The target is an NADPH-dependent F420 reductase from Chloroflexota.

Target sequence: MKISIIGTGRMGRTLAALWAQLGHDVFLGSREAAVGQQVVAELGHNIQGGTQAEAAEFGSILLFAFPWHALIDVQRAVGQLEGKIILDCINPIMSSGSLAVGHKWSAGEEIAQQFPRAQVVKAFNTLYVDHLRQPLFGGKPATLYYCSDHTPAKEATAALGSQMGLAPVDCGPLKHARYLEPLAVFWLQMAFHMGYGPEFALQWVGREGVSG

Starting minibinder sequence: MSKKEFIEFLKKESENIEDPEYKKVAEWGIEYLDFLLDNLYDDYDIEYDEETVKEKVEEFKKYVDELYGYVKKKQ

The predicted pose of the binder on its target:
């Protein structure tokens, strides 16, 4: 119900608007309150804006949609987030296009280490902003892949994804973020370096009787 | 020029492209650059001066030309 967003980029703005349109109480937190207030004025939908610390107090669910390098500064601003759900949509991409962490670690696991009393779920990182607004591809929803060590975080994620018209698929424990983060990079390579463009999405497809 | 202002500048410049196929590829390039900058920087972490804007525009044009080459190759 009360959802805070840390991050003023395209993903944060898009999810803020969509979740507000779906009837959630949304607060957008930024490094400087004036920036958050300007962004929410542009978005409308009765979204509140302010500092990251204010967003941390407001939400029971927080979307992390800020640049990877900002993690420590965000942690200092928001504290421990005890008992909160963190939706981590961050891909730790460097300017080279490579992942800053990978193989034996992930951004999702790093966030869980920095917020050990929060419930971290890796989610939404494999979805492009236009997929969130128009989730059907050939009449079938794009897949929302998510993973976490916390059942309440998984349930909240699946509920939000279904409400948005996505197809949620439980991808197991949080350490599987090591697979979801490179999956997002692979999509980006196909869309924006191989010339397929962004008009495709990823779908988990099972044979009859298989569900996720 | 901020991150947001630079992306809007490129969007405005792309409206003047006459070839519709090249224009579509330029628009894809702008979407990718917007995504990449959001992953690297907050809105106010970037303040490009005029020389940096020119350099970044040239880098962007080279990327779009390469992407356009891939699009043509698939046809």
């Amino acid at each position: 119900m009360k959802i805070s967003i840390i991050g003023t980029g395209r993903m944060g703005r898009t999810l803020a608007a969509l979740w507000a349109q779906l009837g959630h109480d949304v607060f957008l937190g930024s490094r400087e309150a004036a920036v958050g207030q300007q962004v929410v004025a542009e978005l409308g939908h009765n979204i509140q804006g302010g500092t990251q610390a204010e967003a941390a107090e407001f939400g029971s669910i927080l979307l992390f949609a800020f640049p990877w390098h900002a993690l420590i500064d965000v942690q200092r601003a928001v504290g421990q987030l005890e008992g909160k759900i963190i939706l981590d949509c961050i891909n730790p991409i460097m300017s080279s296009g490579s992942l800053a962490v990978g193989h034996k670690w992930s951004a999702g696991e790093e966030i869980a280490q920095q917020f050990p009393r929060a419930q971290v779920v890796k989610a939404f990182n494999t979805l492009y902003v236009d997929h969130l607004r128009q989730p059907l591809f050939g009449g079938k929803p794009a897949t929302l892949y998510y993973c976490s060590d916390h059942t309440p975080a998984k349930e909240a994620t699946a509920a939000l994804g279904s409400q948005m018209g996505l197809a949620p698929v439980d991808c197991g424990p949080l350490k599987h973020a090591r697979y979801l983060e490179p999956l997002a990079v692979f999509w980006l390579q196909m869309a924006f370096h191989m010339g397929y463009g962004p008009e495709f999405a990823l779908q988990w497809v099972g044979r009859e009787g298989v569900s996720g | 020029m901020s991150k947001k202002e630079f992306i809007e500048f490129l969007k405005k410049e792309s409206e003047n492209i006459e070839d519709p196929e090249y224009k579509k590829v330029a628009e894809w390039g702008i979407e990718y650059l917007d995504f990449l900058l959001d992953n690297l920087y907050d809105d106010y972490d970037i303040e490009y001066d005029e020389e940096t804007v020119k350099e970044k525009v040239e880098e962007f044009k080279k990327y779009v030309d390469e992407l356009y080459g891939y699009v043509k190759k698939k046809q």

All structures and binding effects here are model predictions, and experiments might show otherwise.

The Y70N mutant was predicted to bind far more strongly than the starting design, and the edit was kept. In the binder's third helix, Tyr70 had rested against the target's Met194, whereas Asn70 hydrogen-bonded to the target's backbone at His193. A short amide may suit this exposed main chain better than a bulky ring.

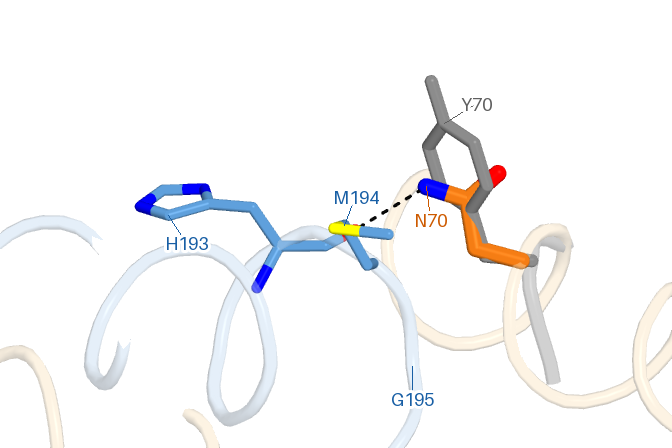
Y70N near His193, Met194 and Gly195, with the old side chain in gray, the new one in orange and the target's residues in blue. Dashes in these pictures mark polar contacts in a single prediction; the description keeps to bonds found in a majority of the models.

In the presence of L67H, modelled binding appeared greatly diminished, so leucine stayed. Leu67, also in the third helix, had touched the target's Phe192 and His193, but histidine reached only His193. The binder's Trp28 also lost Phe192, and its Tyr32 lost a hydrogen bond to His193, suggesting that the polar ring unsettled a largely hydrophobic cluster.

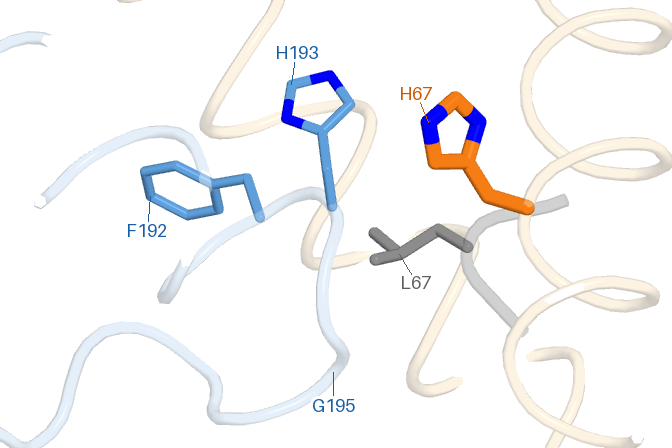
L67H beside the target's Phe192, His193 and Gly195.

With F35Y, the binder was expected to bind more tightly, and this edit joined Y70N. In the second helix, Tyr35 preserved phenylalanine's packing against the target's Ile93 and Leu188 and added a hydrogen bond to its Asn91. The hydroxyl may help an aromatic ring fit this partly polar site.

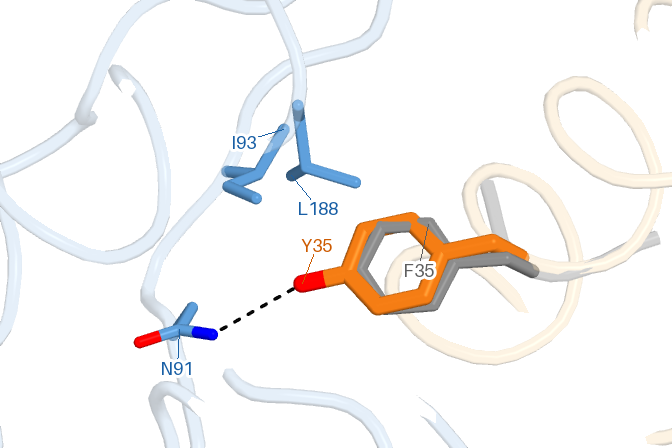
F35Y with the target's Asn91, Ile93 and Leu188.

The V71Y mutant was predicted to bind about as strongly as the best design so far and was set aside. In the third helix, Val71 had lain against the target's Gly195, which tyrosine only grazed. Nearby changes may have balanced out: the binder's Asn70 gained contact with the target's Met194, while the binder's Lys74 lost a hydrogen bond to the target's Tyr196.

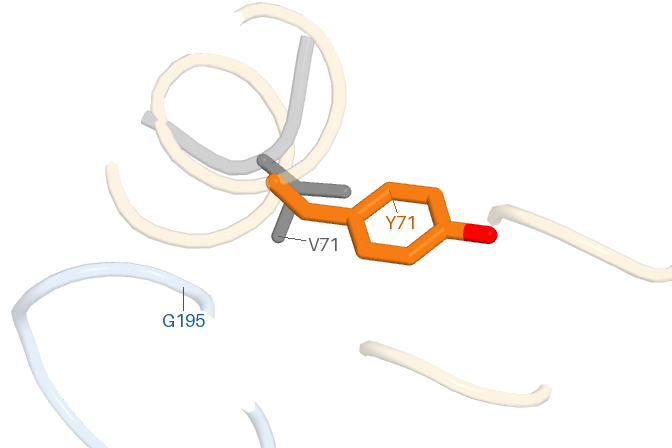
V71Y next to the target's Gly195.

With N39F present, computed binding appeared much weaker, and the edit was dropped. Asn39, in the second helix, had only brushed the target's Pro67, Trp68 and Asn91. Phenylalanine packed against the target's Asn91 and Ile93 and formed a main-chain hydrogen bond with Trp68. However, the binder's Tyr35 lost both Asn91 and Ile93, as though the two rings competed for space.

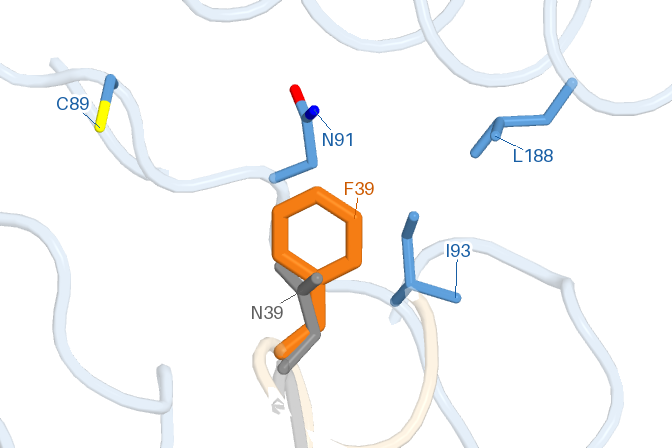
N39F among the target's Cys89, Asn91, Ile93 and Leu188.

With D34Q, the binder was expected to bind less tightly, so aspartate remained. Asp34, in the second helix, had formed a salt bridge with the target's Arg10, which neutral glutamine scarcely reached. Losing the charge pair probably contributed, although the binder's Leu40 also lost its hold on the target's His69 and Met94.

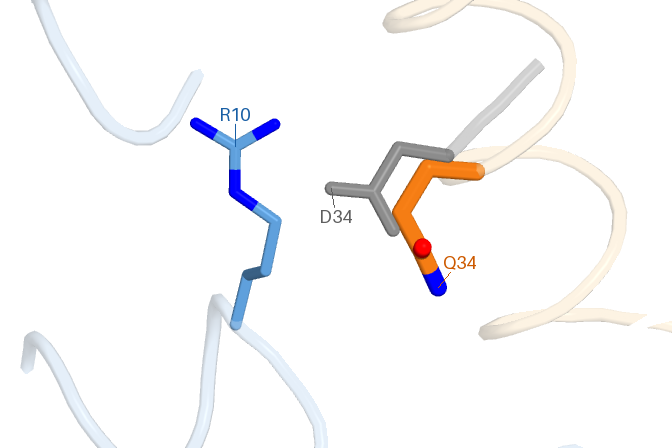
D34Q beside the target's Arg10.

The W28N mutant was predicted to bind less strongly and was not kept. From the second helix, Trp28 had spread across the target's Phe192, Tyr196, Gly197 and Pro198, while asparagine met only Phe192. The binder's Tyr32 and Tyr63 also lost hydrogen bonds, so the broad indole may both cover the target and steady its neighbours.

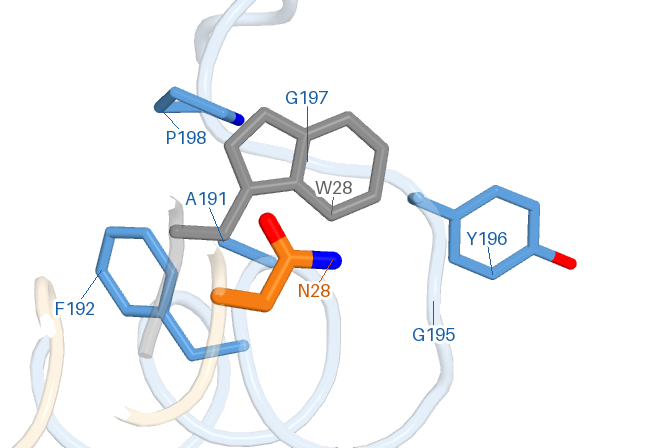
W28N with the target's Phe192, Tyr196, Gly197 and Pro198.

In the presence of E31K, modelled binding appeared enhanced, and the edit was carried forward with Y70N and F35Y. Glu31, in the second helix, had formed a salt bridge with the target's Arg10 and a hydrogen bond with its Tyr128. Lysine paired instead with the target's Asp130, lay along Tyr128 and retained contact with the target's Phe192. Its long hydrocarbon stem and terminal charge plausibly suit an aromatic surface bordered by an acid.

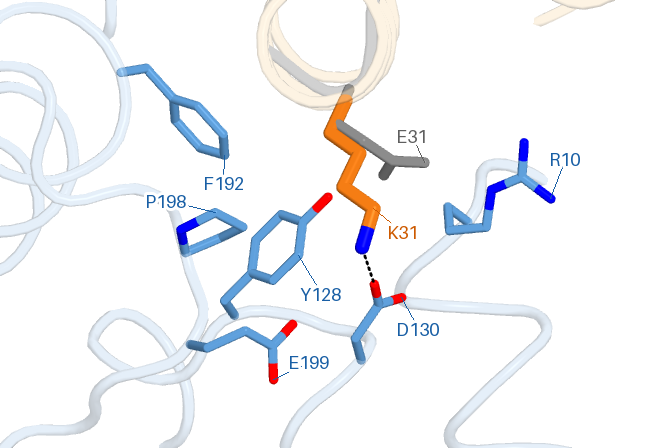
E31K among the target's Arg10, Tyr128, Asp130 and Phe192.

With L67M, the binder was expected to bind less tightly than the best design so far, and leucine again stayed. Methionine held the target's Phe192 but lost its His193, the reverse of histidine at this third-helix position. Hydrophobicity alone seemed insufficient, and leucine's branched shape may be what lets it touch both.

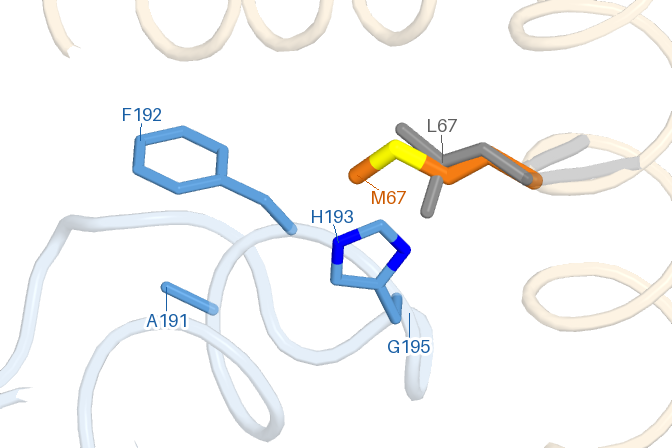
L67M near the target's Ala191, Phe192, His193 and Gly195.

The Y63Q mutant was predicted to bind far less strongly and was discarded. Tyr63, in the third helix, had hydrogen-bonded to the target's backbone at Phe192 and leaned on its His193. Glutamine made no lasting contact with the target. Although its amide can donate hydrogen bonds, it probably lacked the reach and rigidity of tyrosine.

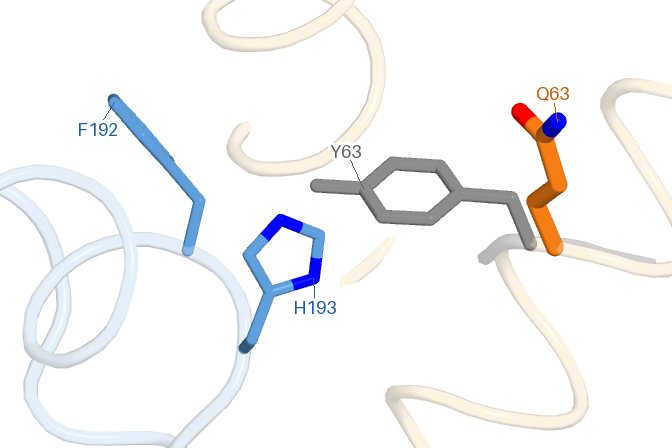
Y63Q beside the target's Phe192 and His193.

With Y35L present, computed binding appeared essentially unaffected, and tyrosine was retained. In the second helix, leucine kept contact with the target's Tyr128 and Leu188 but gave up its Ile93 and the hydrogen bond to its Asn91. That bond therefore seemed dispensable, and the contacts did not explain why leucine matched tyrosine when phenylalanine had fallen short.

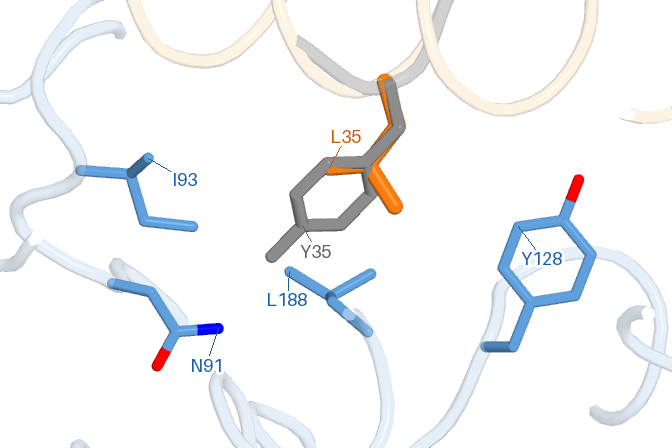
Y35L with the target's Asn91, Ile93, Tyr128 and Leu188.

With Y41V, the binder was expected to bind less tightly, and the edit was left out. Tyr41, in the loop after the second helix, had only skimmed the target's Pro67 and His69, and valine skimmed Pro67 alone. Such faint contacts offered no clear reason for the decline.

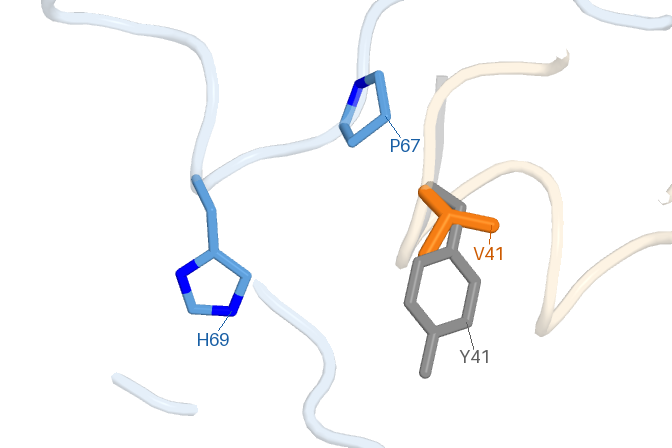
Y41V near the target's Pro67 and His69.

The Y32S mutant was predicted to bind less strongly, so tyrosine stayed. From the second helix, Tyr32 had packed against the target's Phe192 and His193 and hydrogen-bonded to the latter. Serine kept only Phe192, presumably because its hydroxyl sits too close to the helix to reach His193.

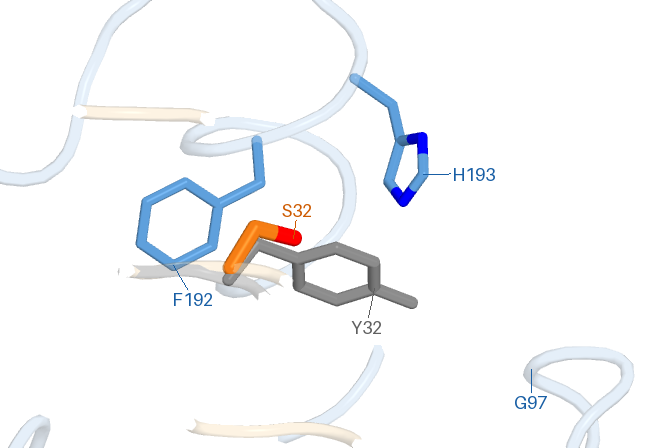
Y32S with the target's Gly97, Phe192 and His193.

In the presence of K74R, modelled binding appeared about the same, and lysine remained. Near the end of the third helix, Lys74 had rested on the target's Gly195 and Tyr196. Arginine stayed against Tyr196 and hydrogen-bonded to it but left Gly195, apparently an even trade between two long, positive side chains.

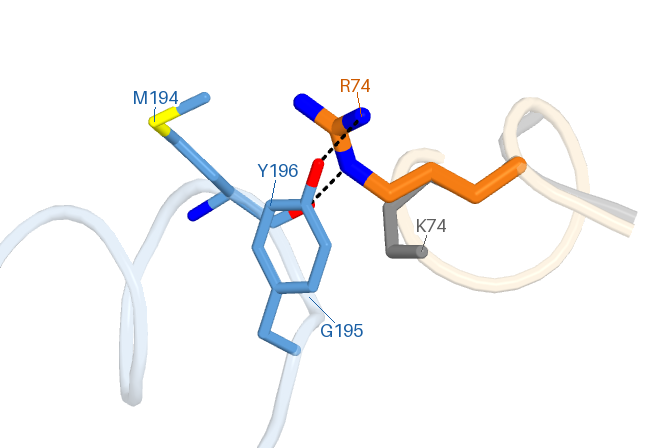
K74R beside the target's Met194, Gly195 and Tyr196.

With Y63I, the binder was expected to bind far less tightly, and the edit was dropped. Like glutamine at this third-helix position, isoleucine found no stable partner, forfeiting tyrosine's contacts with the target's Phe192 and His193. The binder's Trp28 and Leu67 also lost packing on that pair. Neither a polar nor a hydrophobic substitute sufficed, which suggests a need for tyrosine's combination of ring and hydroxyl.

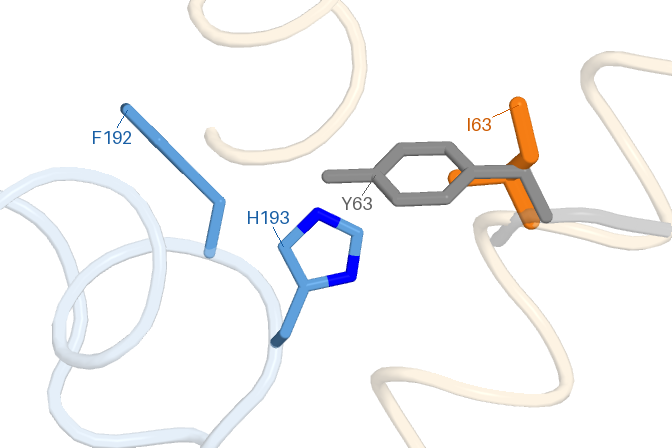
Y63I next to the target's Phe192 and His193.

The D42E mutant was predicted to bind about as strongly as the best design so far and was not adopted. In the binder's loop, both acids formed a salt bridge with the target's Arg31, though glutamate shifted its packing from Arg31 to the target's Pro67. Side-chain length seemed to matter little while the charge was preserved.

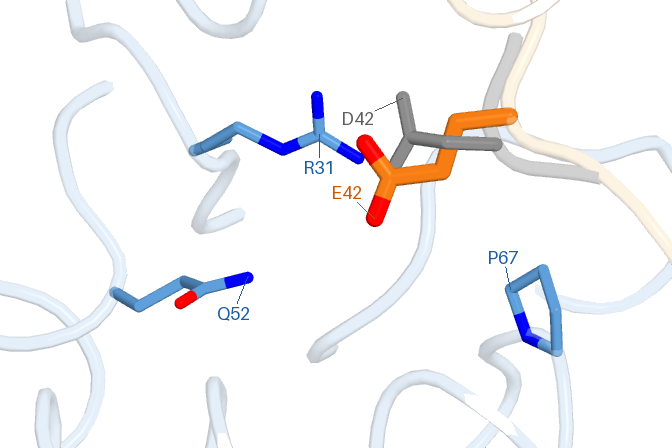
D42E among the target's Arg31, Gln52 and Pro67.

With Y44N present, computed binding appeared little changed, and tyrosine was kept. In the same loop, Tyr44 had lain on the target's Val35, whereas asparagine made only glancing contact with the target's Arg31 and Val35. The ring's packing there probably contributed little.

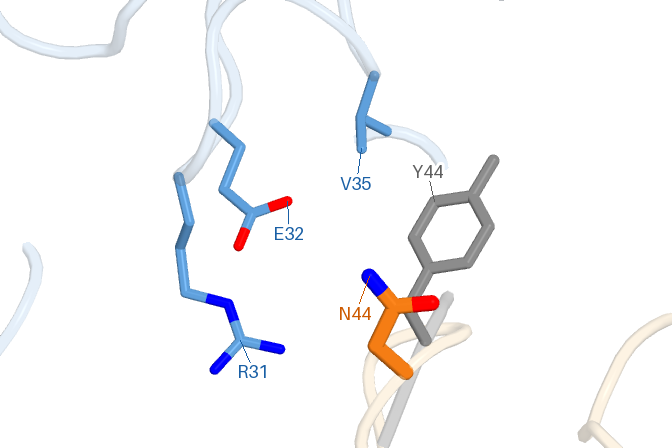
Y44N near the target's Arg31, Glu32 and Val35.

With N39R, the binder was expected to bind less tightly, so asparagine stayed. Where Asn39 had hardly met the target, arginine extended from the second helix to hydrogen-bond with the target's backbone at Cys89. The cost of housing a large, charged group may have outweighed that bond. As with phenylalanine, a bigger residue here added contact without benefit.

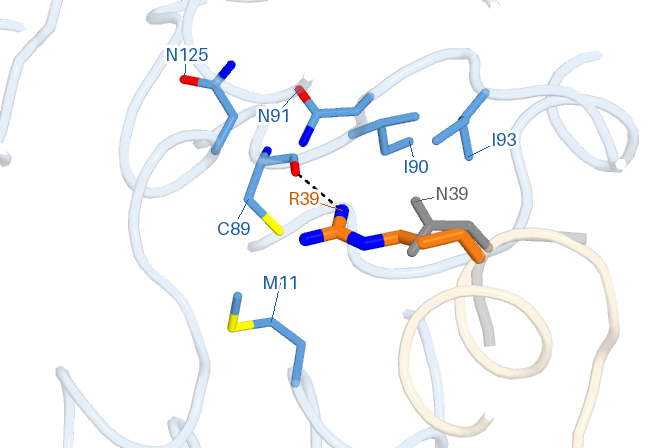
N39R with the target's Met11, Cys89, Asn91 and Ile93.

The best design overall combined E31K, F35Y and Y70N and was predicted to bind far more strongly than the starting design, with a confidently modelled interface.

Final sequence: MSKKEFIEFLKKESENIEDPEYKKVAEWGIKYLDYLLDNLYDDYDIEYDEETVKEKVEEFKKYVDELYGNVKKKQ

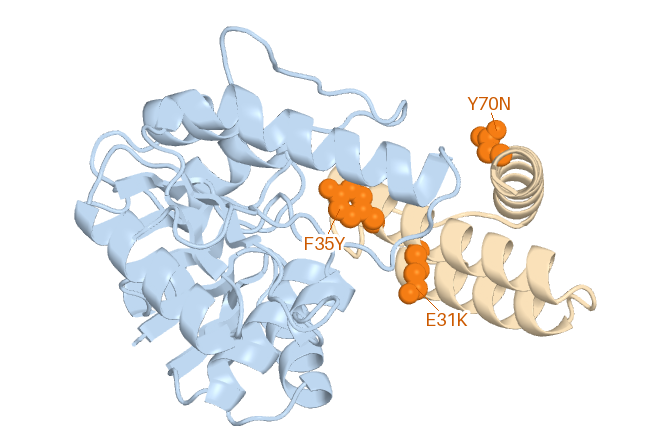
The whole final complex, with the target in pale blue, the binder in pale orange and the side chains changed by E31K, F35Y and Y70N as orange spheres.

The predictions favor a binder that closely fits the target's stretch from Phe192 to Pro198. On the binder, this calls above all for tyrosine at 63 and a small amide at 70, both hydrogen-bonded to the target's backbone, and for branched leucine at 67, supported by the broad rings of Trp28 and Tyr32. Among the charged positions, they favor lysine at 31 facing the target's Asp130 and aspartate at 34 facing its Arg10. Tyrosine or leucine suits binder position 35, and there is some latitude at 42, 44, 71 and 74, where the substitutions tried made little difference.

The predictions argue against shrinking the binder's aromatic residues at 28, 32, 41 or 63, replacing its Leu67 with histidine or methionine, neutralizing its Asp34, or placing a bulky side chain at 39, even one that makes new contacts.